# A minibinder against SoxX

Our target was the regulatory protein SoxX from Paracoccaceae, and our binder was a 67-residue miniprotein.

Target sequence: MADPAGGLRLLMIEQSGCSYCVAFNRDIAPIYEKTELGAAAPLFHADLREDMPDGVSLASKPFVTPTFILIGPDGQELSRLTGFPGEDFFWPFVEDMITQAQESLDQSALN

Starting binder: GPAPYYPAGNGDPNDPKSYSPRALRGIAAYAEFLRRELREEGSAMTPETRRLYRRAIEWLDRFLRAA

The two are predicted to dock like this:
Amino acid sequence: MADPAGGLRLLMIEQSGCSYCVAFNRDIAPIYEKTELGAAAPLFHADLREDMPDGVSLASKPFVTPTFILIGPDGQELSRLTGFPGEDFFWPFVEDMITQAQESLDQSALN
Amino acid sequence: GPAPYYPAGNGDPNDPKSYSPRALRGIAAYAEFLRRELREEGSAMTPETRRLYRRAIEWLDRFLRAA
Repeated sequence: MADPAGGLRLLMIEQSGCSYCVAFNRDIAPIYEKTELGAAAPLFHADLREDMPDGVSLASKPFVTPTFILIGPDGQELSRLTGFPGEDFFWPFVEDMITQAQESLDQSALN
Repeated sequence: GPAPYYPAGNGDPNDPKSYSPRALRGIAAYAEFLRRELREEGSAMTPETRRLYRRAIEWLDRFLRAA
């Protein structure tokens, strides 16, 4: 069950000089924002070398850019995908990430 | 670890045989990167991340075998 206001967000860790980050922001991010995945887990950004946004708690410090971290309703990291798998494989991997989280949140709500 | 994955933009993701040998090597390198991360950093991952990596690796392995 997809919940467009389920409280998920997709955090992209980036930094200056990261060519794959530039390519993602140019080619994928605008499309992502228009998809059902983007509605379910809106994209937001943080710089690798700066503090994380307020209310975000990560399982570990990221070291690679880009890194995509799925943030749950309480600001906690649910999962992450390190590195950039390329446009062709970003979609199925992120879909798996978001779908798993939606199912887990639905299960927790039933308990 | 390995350089970021080489983009496979010259192929059709629904047809693994459409990918060039260079693109397939990049895809394989990313799968090896995920395996190494799971092996070396898995204890620091959330259970959801470990599950995602296992499924991604299996997906990439099937993709590469079909190519």

The site combined a target strand, L78 to T82, the following loop, and a helical surface bearing F89, F93, D96 and Q100. The binder met it with a long N-terminal loop and two helices.

All structures and binding effects here were computed and would need experimental confirmation. Each trial made replacements in the best design so far, the incumbent, and was compared with it.

## The N-terminal loop and the two helices

If the binder was edited by Y6->W, it was predicted to bind just as strongly. The loop tyrosine had only grazed target Y20, whereas tryptophan made a backbone hydrogen bond to it and rested against target F84. The added contact brought no clear benefit, so we kept the starting design.

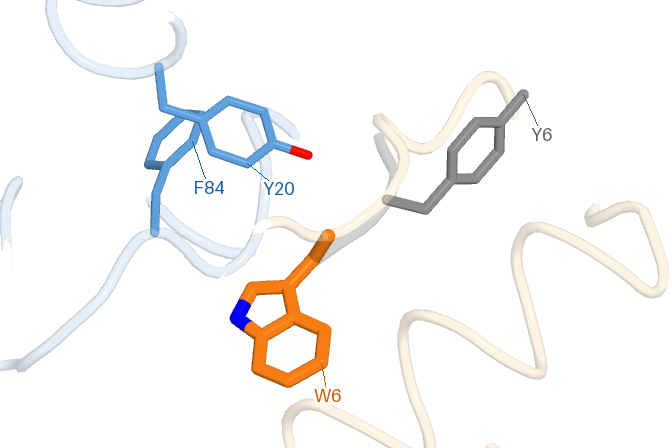
Y6->W near target Y20 and F84, with the old side chain gray, the new one orange and target residues blue. The close-ups each come from a single predicted structure, whose polar contacts are dashed; some don't hold up in repeat predictions, and the text doesn't count them.

The binder bearing P4->R/E48->R/L52->F engaged the target about as tightly as the incumbent, by prediction. Binder R4 added a backbone hydrogen bond to target Y20. On helix 2, R48 left target Q100 to touch L78 and hydrogen-bond with S104, while F52 traded target D96 for F93. These changes may have offset one another, and none was kept.

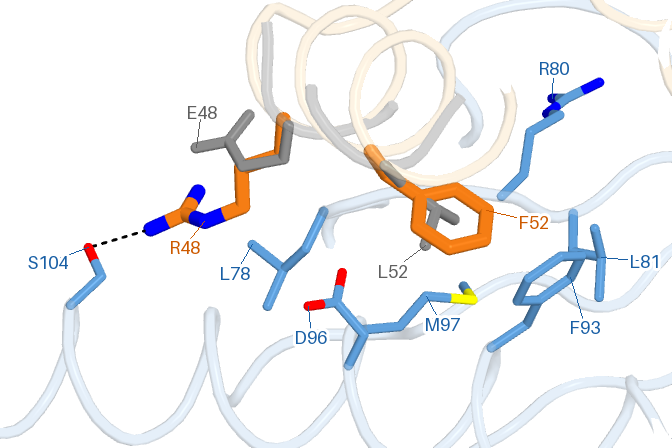
L52->F and E48->R with target L78, R80, L81, F93, D96, M97 and S104.

The thing to know about F33->M was that it strengthened the predicted interaction. Both side chains reached from helix 1 to target T82, so the contacts alone did not explain the gain. Perhaps flexible methionine fitted the small threonine better than a rigid ring did. This became the incumbent.

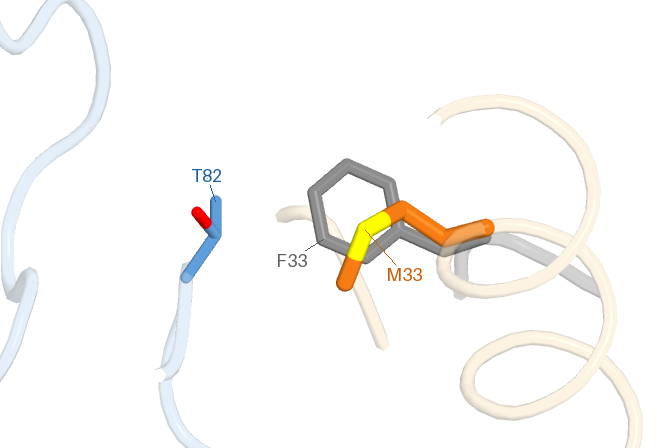
F33->M beside target T82.

With P13->A, the binder was expected to bind just as strongly. Alanine lay against target D88 as proline had, which suggested that this loop contact did not need the ring. Proline stayed.

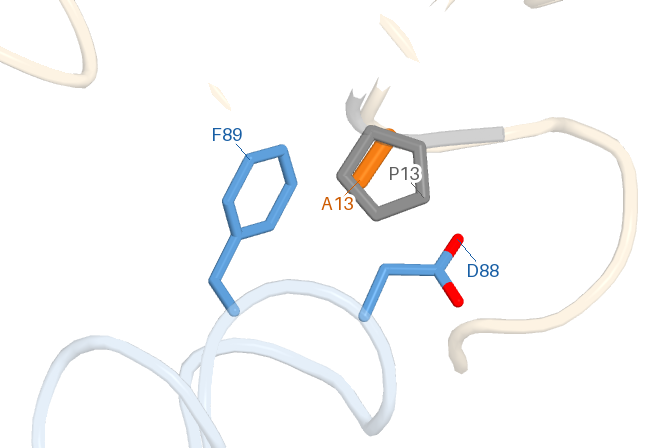
P13->A near target D88 and F89.

The binder bearing P7->V/A8->S/E37->Q/T49->S matched the incumbent in predicted affinity. In the loop, V7 found target P85, while S8 lost alanine's contact with target F89. Binder Q37 preserved the hydrogen bond to target T82, and S49 the one to target R80's backbone, as one might expect of similar polar groups. The set was dropped.

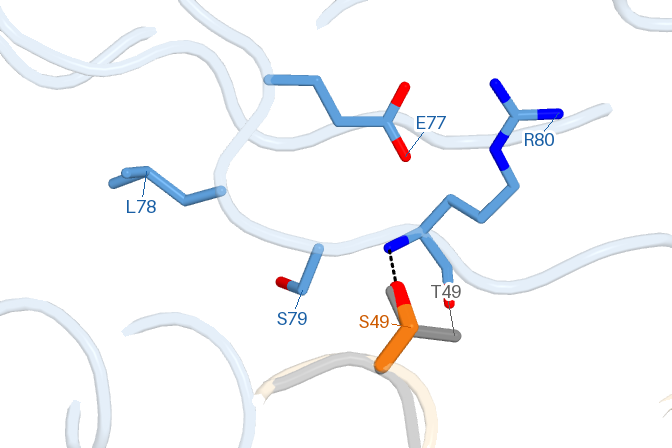
T49->S beside target E77, L78, S79 and R80.

## The surface from target F89 to D96, and the loop beside it

What mattered about W59->F was that it greatly weakened the predicted interaction. Tryptophan on helix 2 had covered target F89 and F93, and with phenylalanine the binder had no reliable placement. Simply offering another aromatic ring was apparently not enough, though the reason was unclear. Tryptophan stayed.

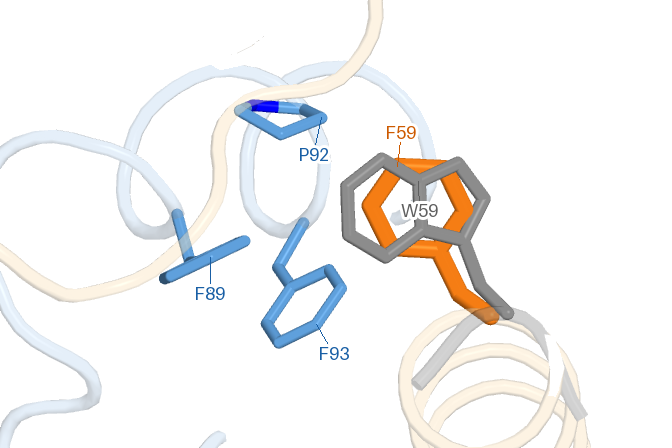
W59->F, laid onto the earlier pose, with target F89, P92 and F93.

Edited by Y5->M, the binder was predicted to hold on just as strongly. The tyrosine had lain across target F84, P85 and G86. Methionine went to target S19 instead, and binder Y6 picked up target Y20 and F84, possibly compensating. The incumbent stood.

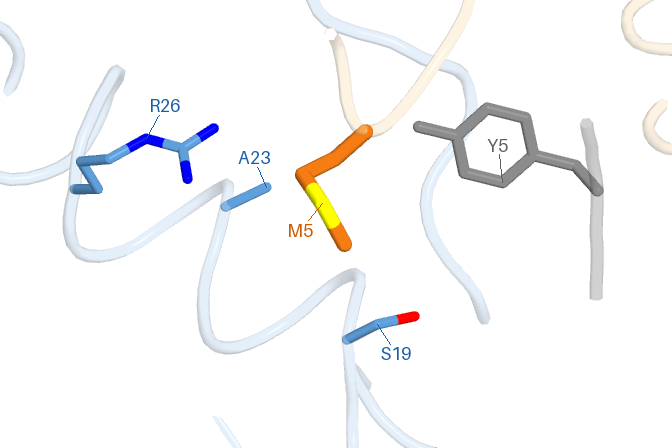
Y5->M, with the old binder laid onto the new pose, near target S19, A23 and R26.

The binder bearing R55->L engaged the target far less tightly than the incumbent in the model. Arginine on helix 2 had formed a salt bridge with target D96, which leucine cannot do, and no dependable pose emerged. Losing that charge pair was the likely cause, and we kept arginine.

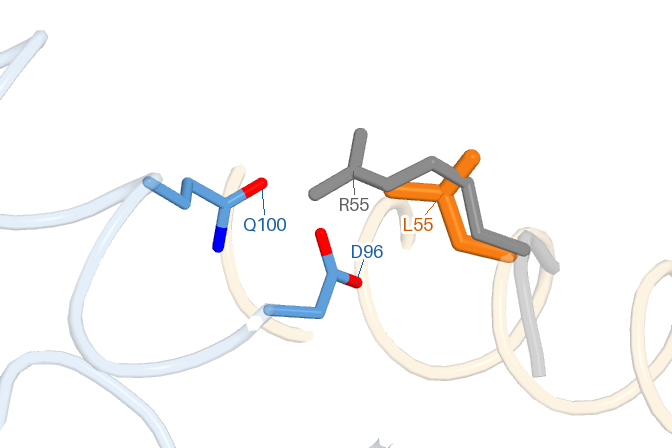
R55->L, laid onto the earlier pose, with target D96 and Q100.

The point about I27->V was that it strengthened the computed interaction. Valine, one carbon smaller, kept helix 1 against target F89. Meanwhile binder P4 gained target G83, and binder Y5 lost its packing against target F84. The smaller residue may have let the binder settle more comfortably, and it was carried forward.

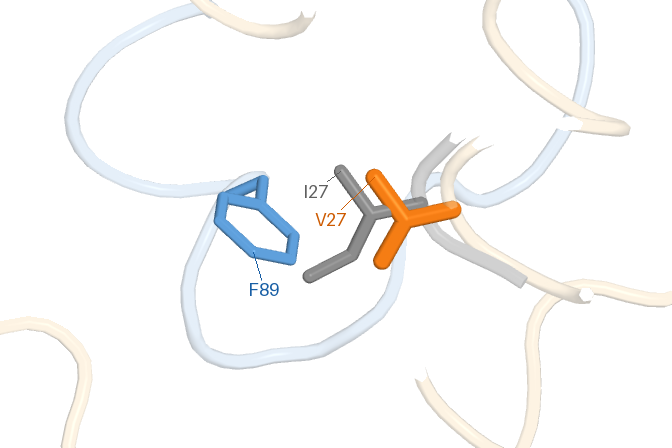
I27->V against target F89.

If we made the replacement F63->W, the binder was expected to bind less strongly. Either ring touched target F89 from helix 2, but with tryptophan, binder P4 lost target G83 and binder Y5 met target Y20. The extra bulk perhaps disturbed the fit, so phenylalanine remained.

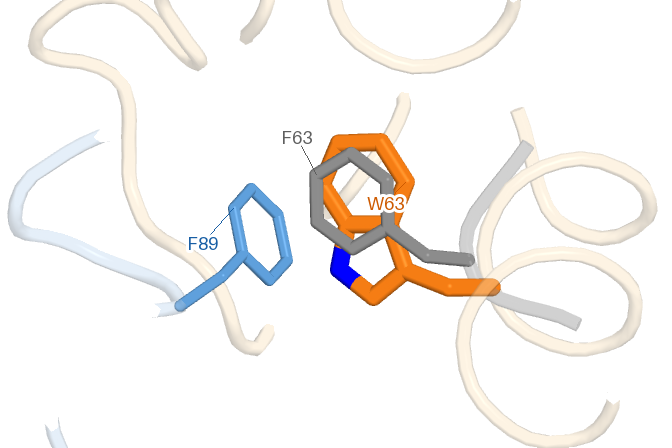
F63->W against target F89.

## Along helix 2

The binder bearing N10->Q/E48->M/W59->R engaged the target more tightly than the incumbent, as modelled. Loop position 10 only brushed target D88, before and after. Binder M48 kept glutamate's contact with target Q100 and added L78, a natural partner for a nonpolar chain. Binder R59 lay on target P92 and F93 rather than F89 and F93, so tryptophan was not indispensable. This trial could not apportion the credit, and all three went forward.

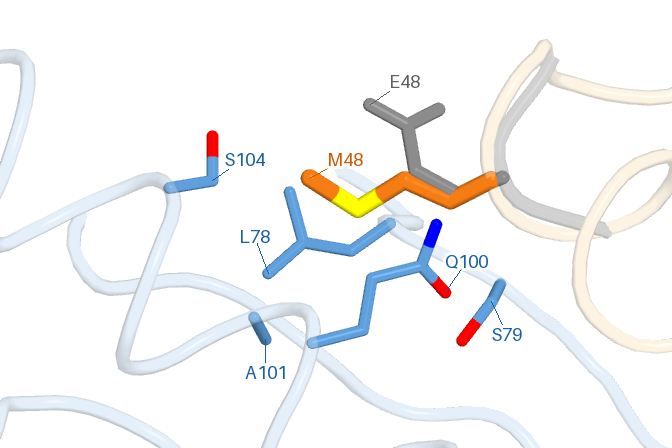
E48->M with target L78, S79, Q100, A101 and S104.

The thing to know about the reversal M48->E was that it sharply weakened the predicted interaction. Glutamate found no stable partner where methionine had touched target L78 and Q100. The pose moved, and binder L52, R55 and R59 lost their packing against target L81, D96 and P92, respectively. Earlier designs had tolerated glutamate, but in this background methionine seemed to anchor the helix, and it stayed.

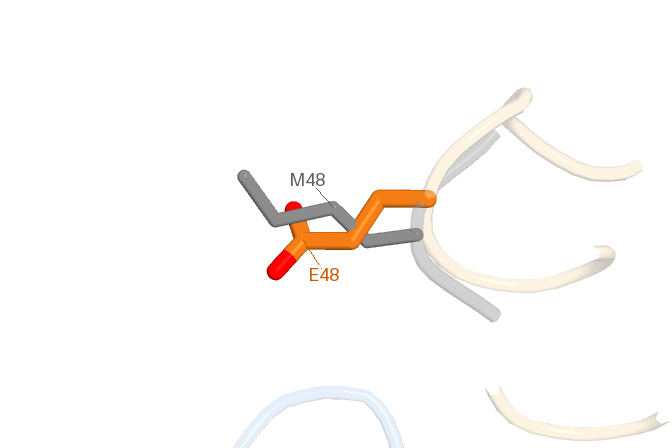
M48->E, with the old binder laid onto the new pose and no target residue close enough to draw.

If edited by Y6->M/A56->P/L60->F, the binder was predicted to bind far less strongly. No trustworthy pose remained. Binder Y6 had lacked a steady contact, but A56 had touched target F93, and L60 both F89 and F93. Proline in mid-helix was a natural suspect because it breaks backbone hydrogen bonding, although it was not tested alone. We discarded the set.

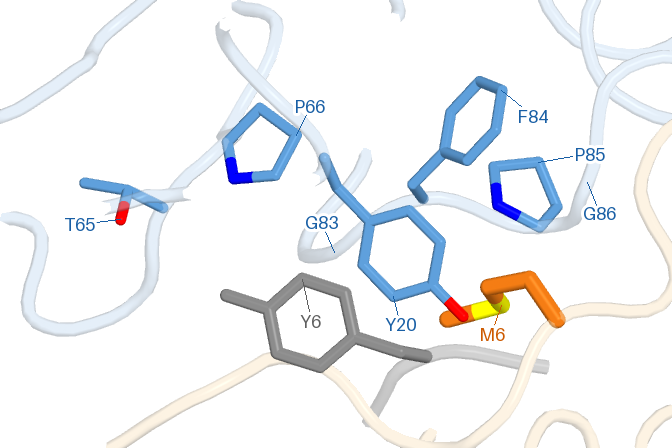
Y6->M, laid onto the earlier pose, with target Y20, T65, P66 and G83 to G86.

The binder bearing Y5->S/G11->I/A56->R/R59->I surpassed the incumbent in predicted affinity. Where alanine had touched only target F93, R56 also reached target L81 and hydrogen-bonded to the backbone of R80. Binder I59 exchanged target P92 for F89 while keeping F93, placing a nonpolar group against both rings. In the loop, position 5 lost its faint touch on target F84, and position 11 gave up a backbone hydrogen bond to target D88 and merely skimmed P92. The pose shifted too, so no single replacement could claim the gain. All four entered the incumbent.

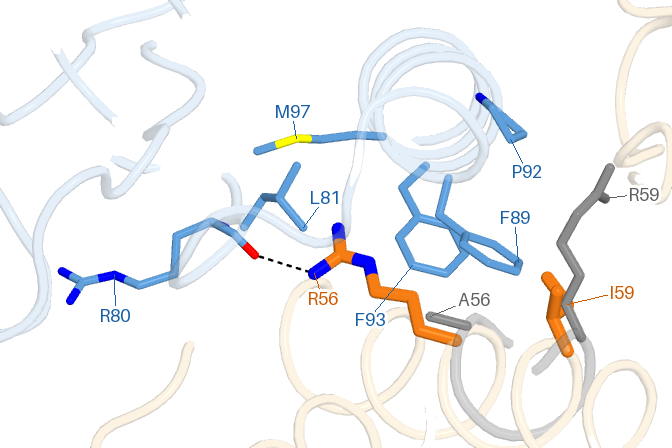
A56->R and R59->I with target R80, L81, F89, P92, F93 and M97.

## The middle of helix 2 and its neighbors

What we learned about E37->D/L52->V/R55->L/R56->K was that it greatly weakened the computed interaction. The binder could no longer be placed with confidence. Shorter side chains had replaced E37 at target T82, L52 at target D96 and M97, and R56 at target R80. The salt bridge to D96 was also forfeited, and since R55->L had been damaging alone, it might have sufficed here. Nothing was kept.

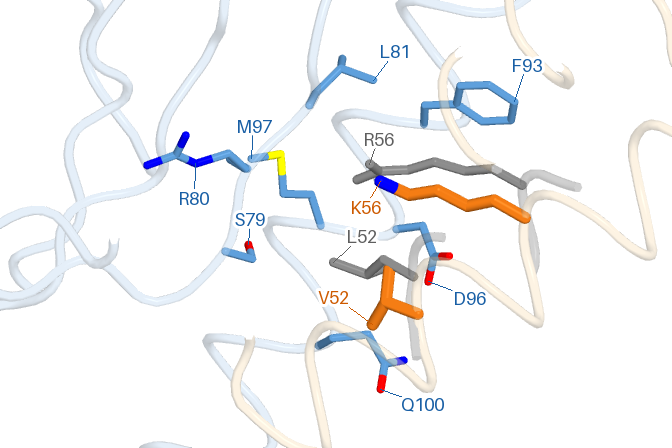
R56->K and L52->V, laid onto the earlier pose, with target S79, R80, L81, F93, D96, M97 and Q100.

With L60->M, the binder was expected to bind just as strongly. Methionine touched target F89 and F93 as leucine had, suggesting that either nonpolar chain suited these rings. Leucine stayed.

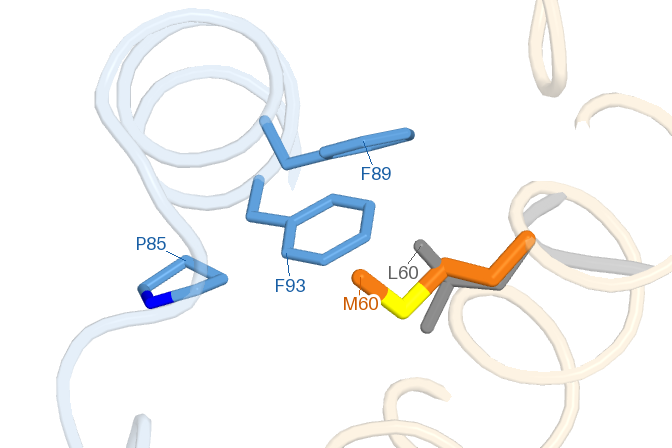
L60->M with target P85, F89 and F93.

The binder bearing R56->E held the target far less tightly than the incumbent, by prediction. Glutamate kept target F93 but lost L81 and the bond to R80's backbone, plausibly because it cannot donate a hydrogen bond as arginine does. The pose shifted, and although the loop found new contacts, binder Y19 and Y30 lost their hydrogen bonds to target D88 and T82. We kept arginine.

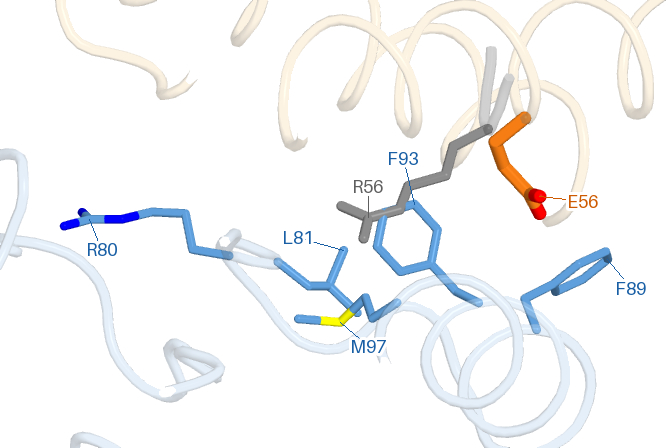
R56->E with target R80, L81, F89, F93 and M97.

The thing about E37->M/L52->T/L60->K was that it severely weakened the predicted interaction. No credible pose was found. Binder E37 had touched target T82, L52 target D96 and M97, and L60 target F89 and F93. Putting a polar threonine and a charged lysine on that largely nonpolar surface was probably costly, but the individual effects could not be separated. The incumbent stood.

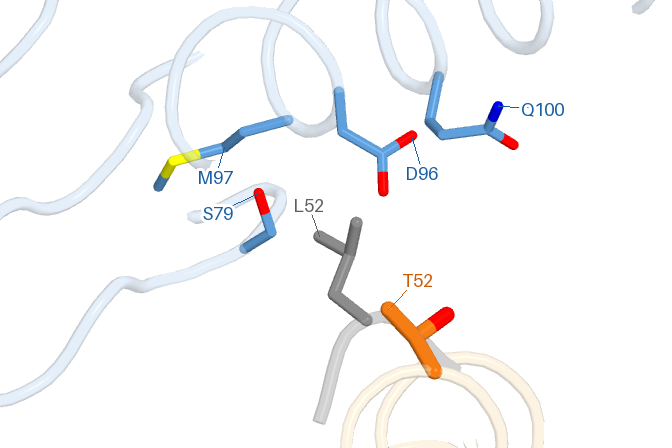
L52->T, laid onto the earlier pose, with target S79, D96, M97 and Q100.

If the binder was edited by R56->L, it was predicted to bind less strongly. Like glutamate, leucine retained target F93 but lost L81 and the hydrogen bond to R80. Binder I59 also lost target F89, while binder P7 and Y19 gained contacts. The milder penalty suggested that an uncharged chain was easier to accommodate than an acid, yet lacked arginine's reach and hydrogen bonding. Arginine stayed.

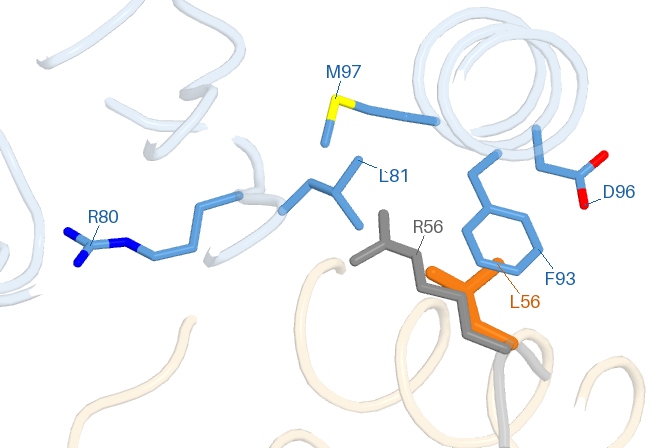
R56->L with target R80, L81, F93, D96 and M97.

## What the target wanted

The best design overall carried Y5->S/N10->Q/G11->I/I27->V/F33->M/E48->M/A56->R/W59->I. It was predicted to bind far better than the starting binder, with a confidently modelled interface.

Final binder: GPAPSYPAGQIDPNDPKSYSPRALRGVAAYAEMLRRELREEGSAMTPMTRRLYRRRIEILDRFLRAA

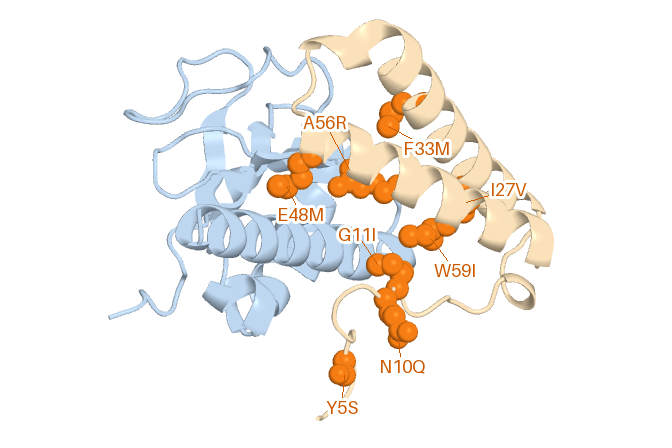
The final complex, with the target pale blue, the binder pale orange and side chains that differ from the start as orange spheres.

The predictions favored nonpolar side chains around target F89 and F93, supplied by binder V27, I59, L60 or M60, and F63. Valine beat isoleucine at 27, and phenylalanine beat tryptophan at 63. Position 59 accepted quite different residues in different backgrounds, although phenylalanine fared badly. Methionine was preferred at 33, against target T82, and in the later designs at 48, near target Q100. Binder L52 covered target M97.

Along the target strand, the favored design offered hydrogen bonds from binder Y30, T46, T49, Y53 and R56, mostly to backbone atoms, while binder Y19 bonded to target D88. Changes early in the loop mattered little when made alone.

The predictions argued against leucine at 55, glutamate or leucine at 56, and a return to glutamate at 48. Less certainly, because they came only in combinations, they discouraged proline at 56, short side chains at 52 and lysine at 60. Above all, they favored two neighboring arginines on a well-packed helix 2, with R55 pairing with target D96 and R56 reaching across to the backbone of target R80.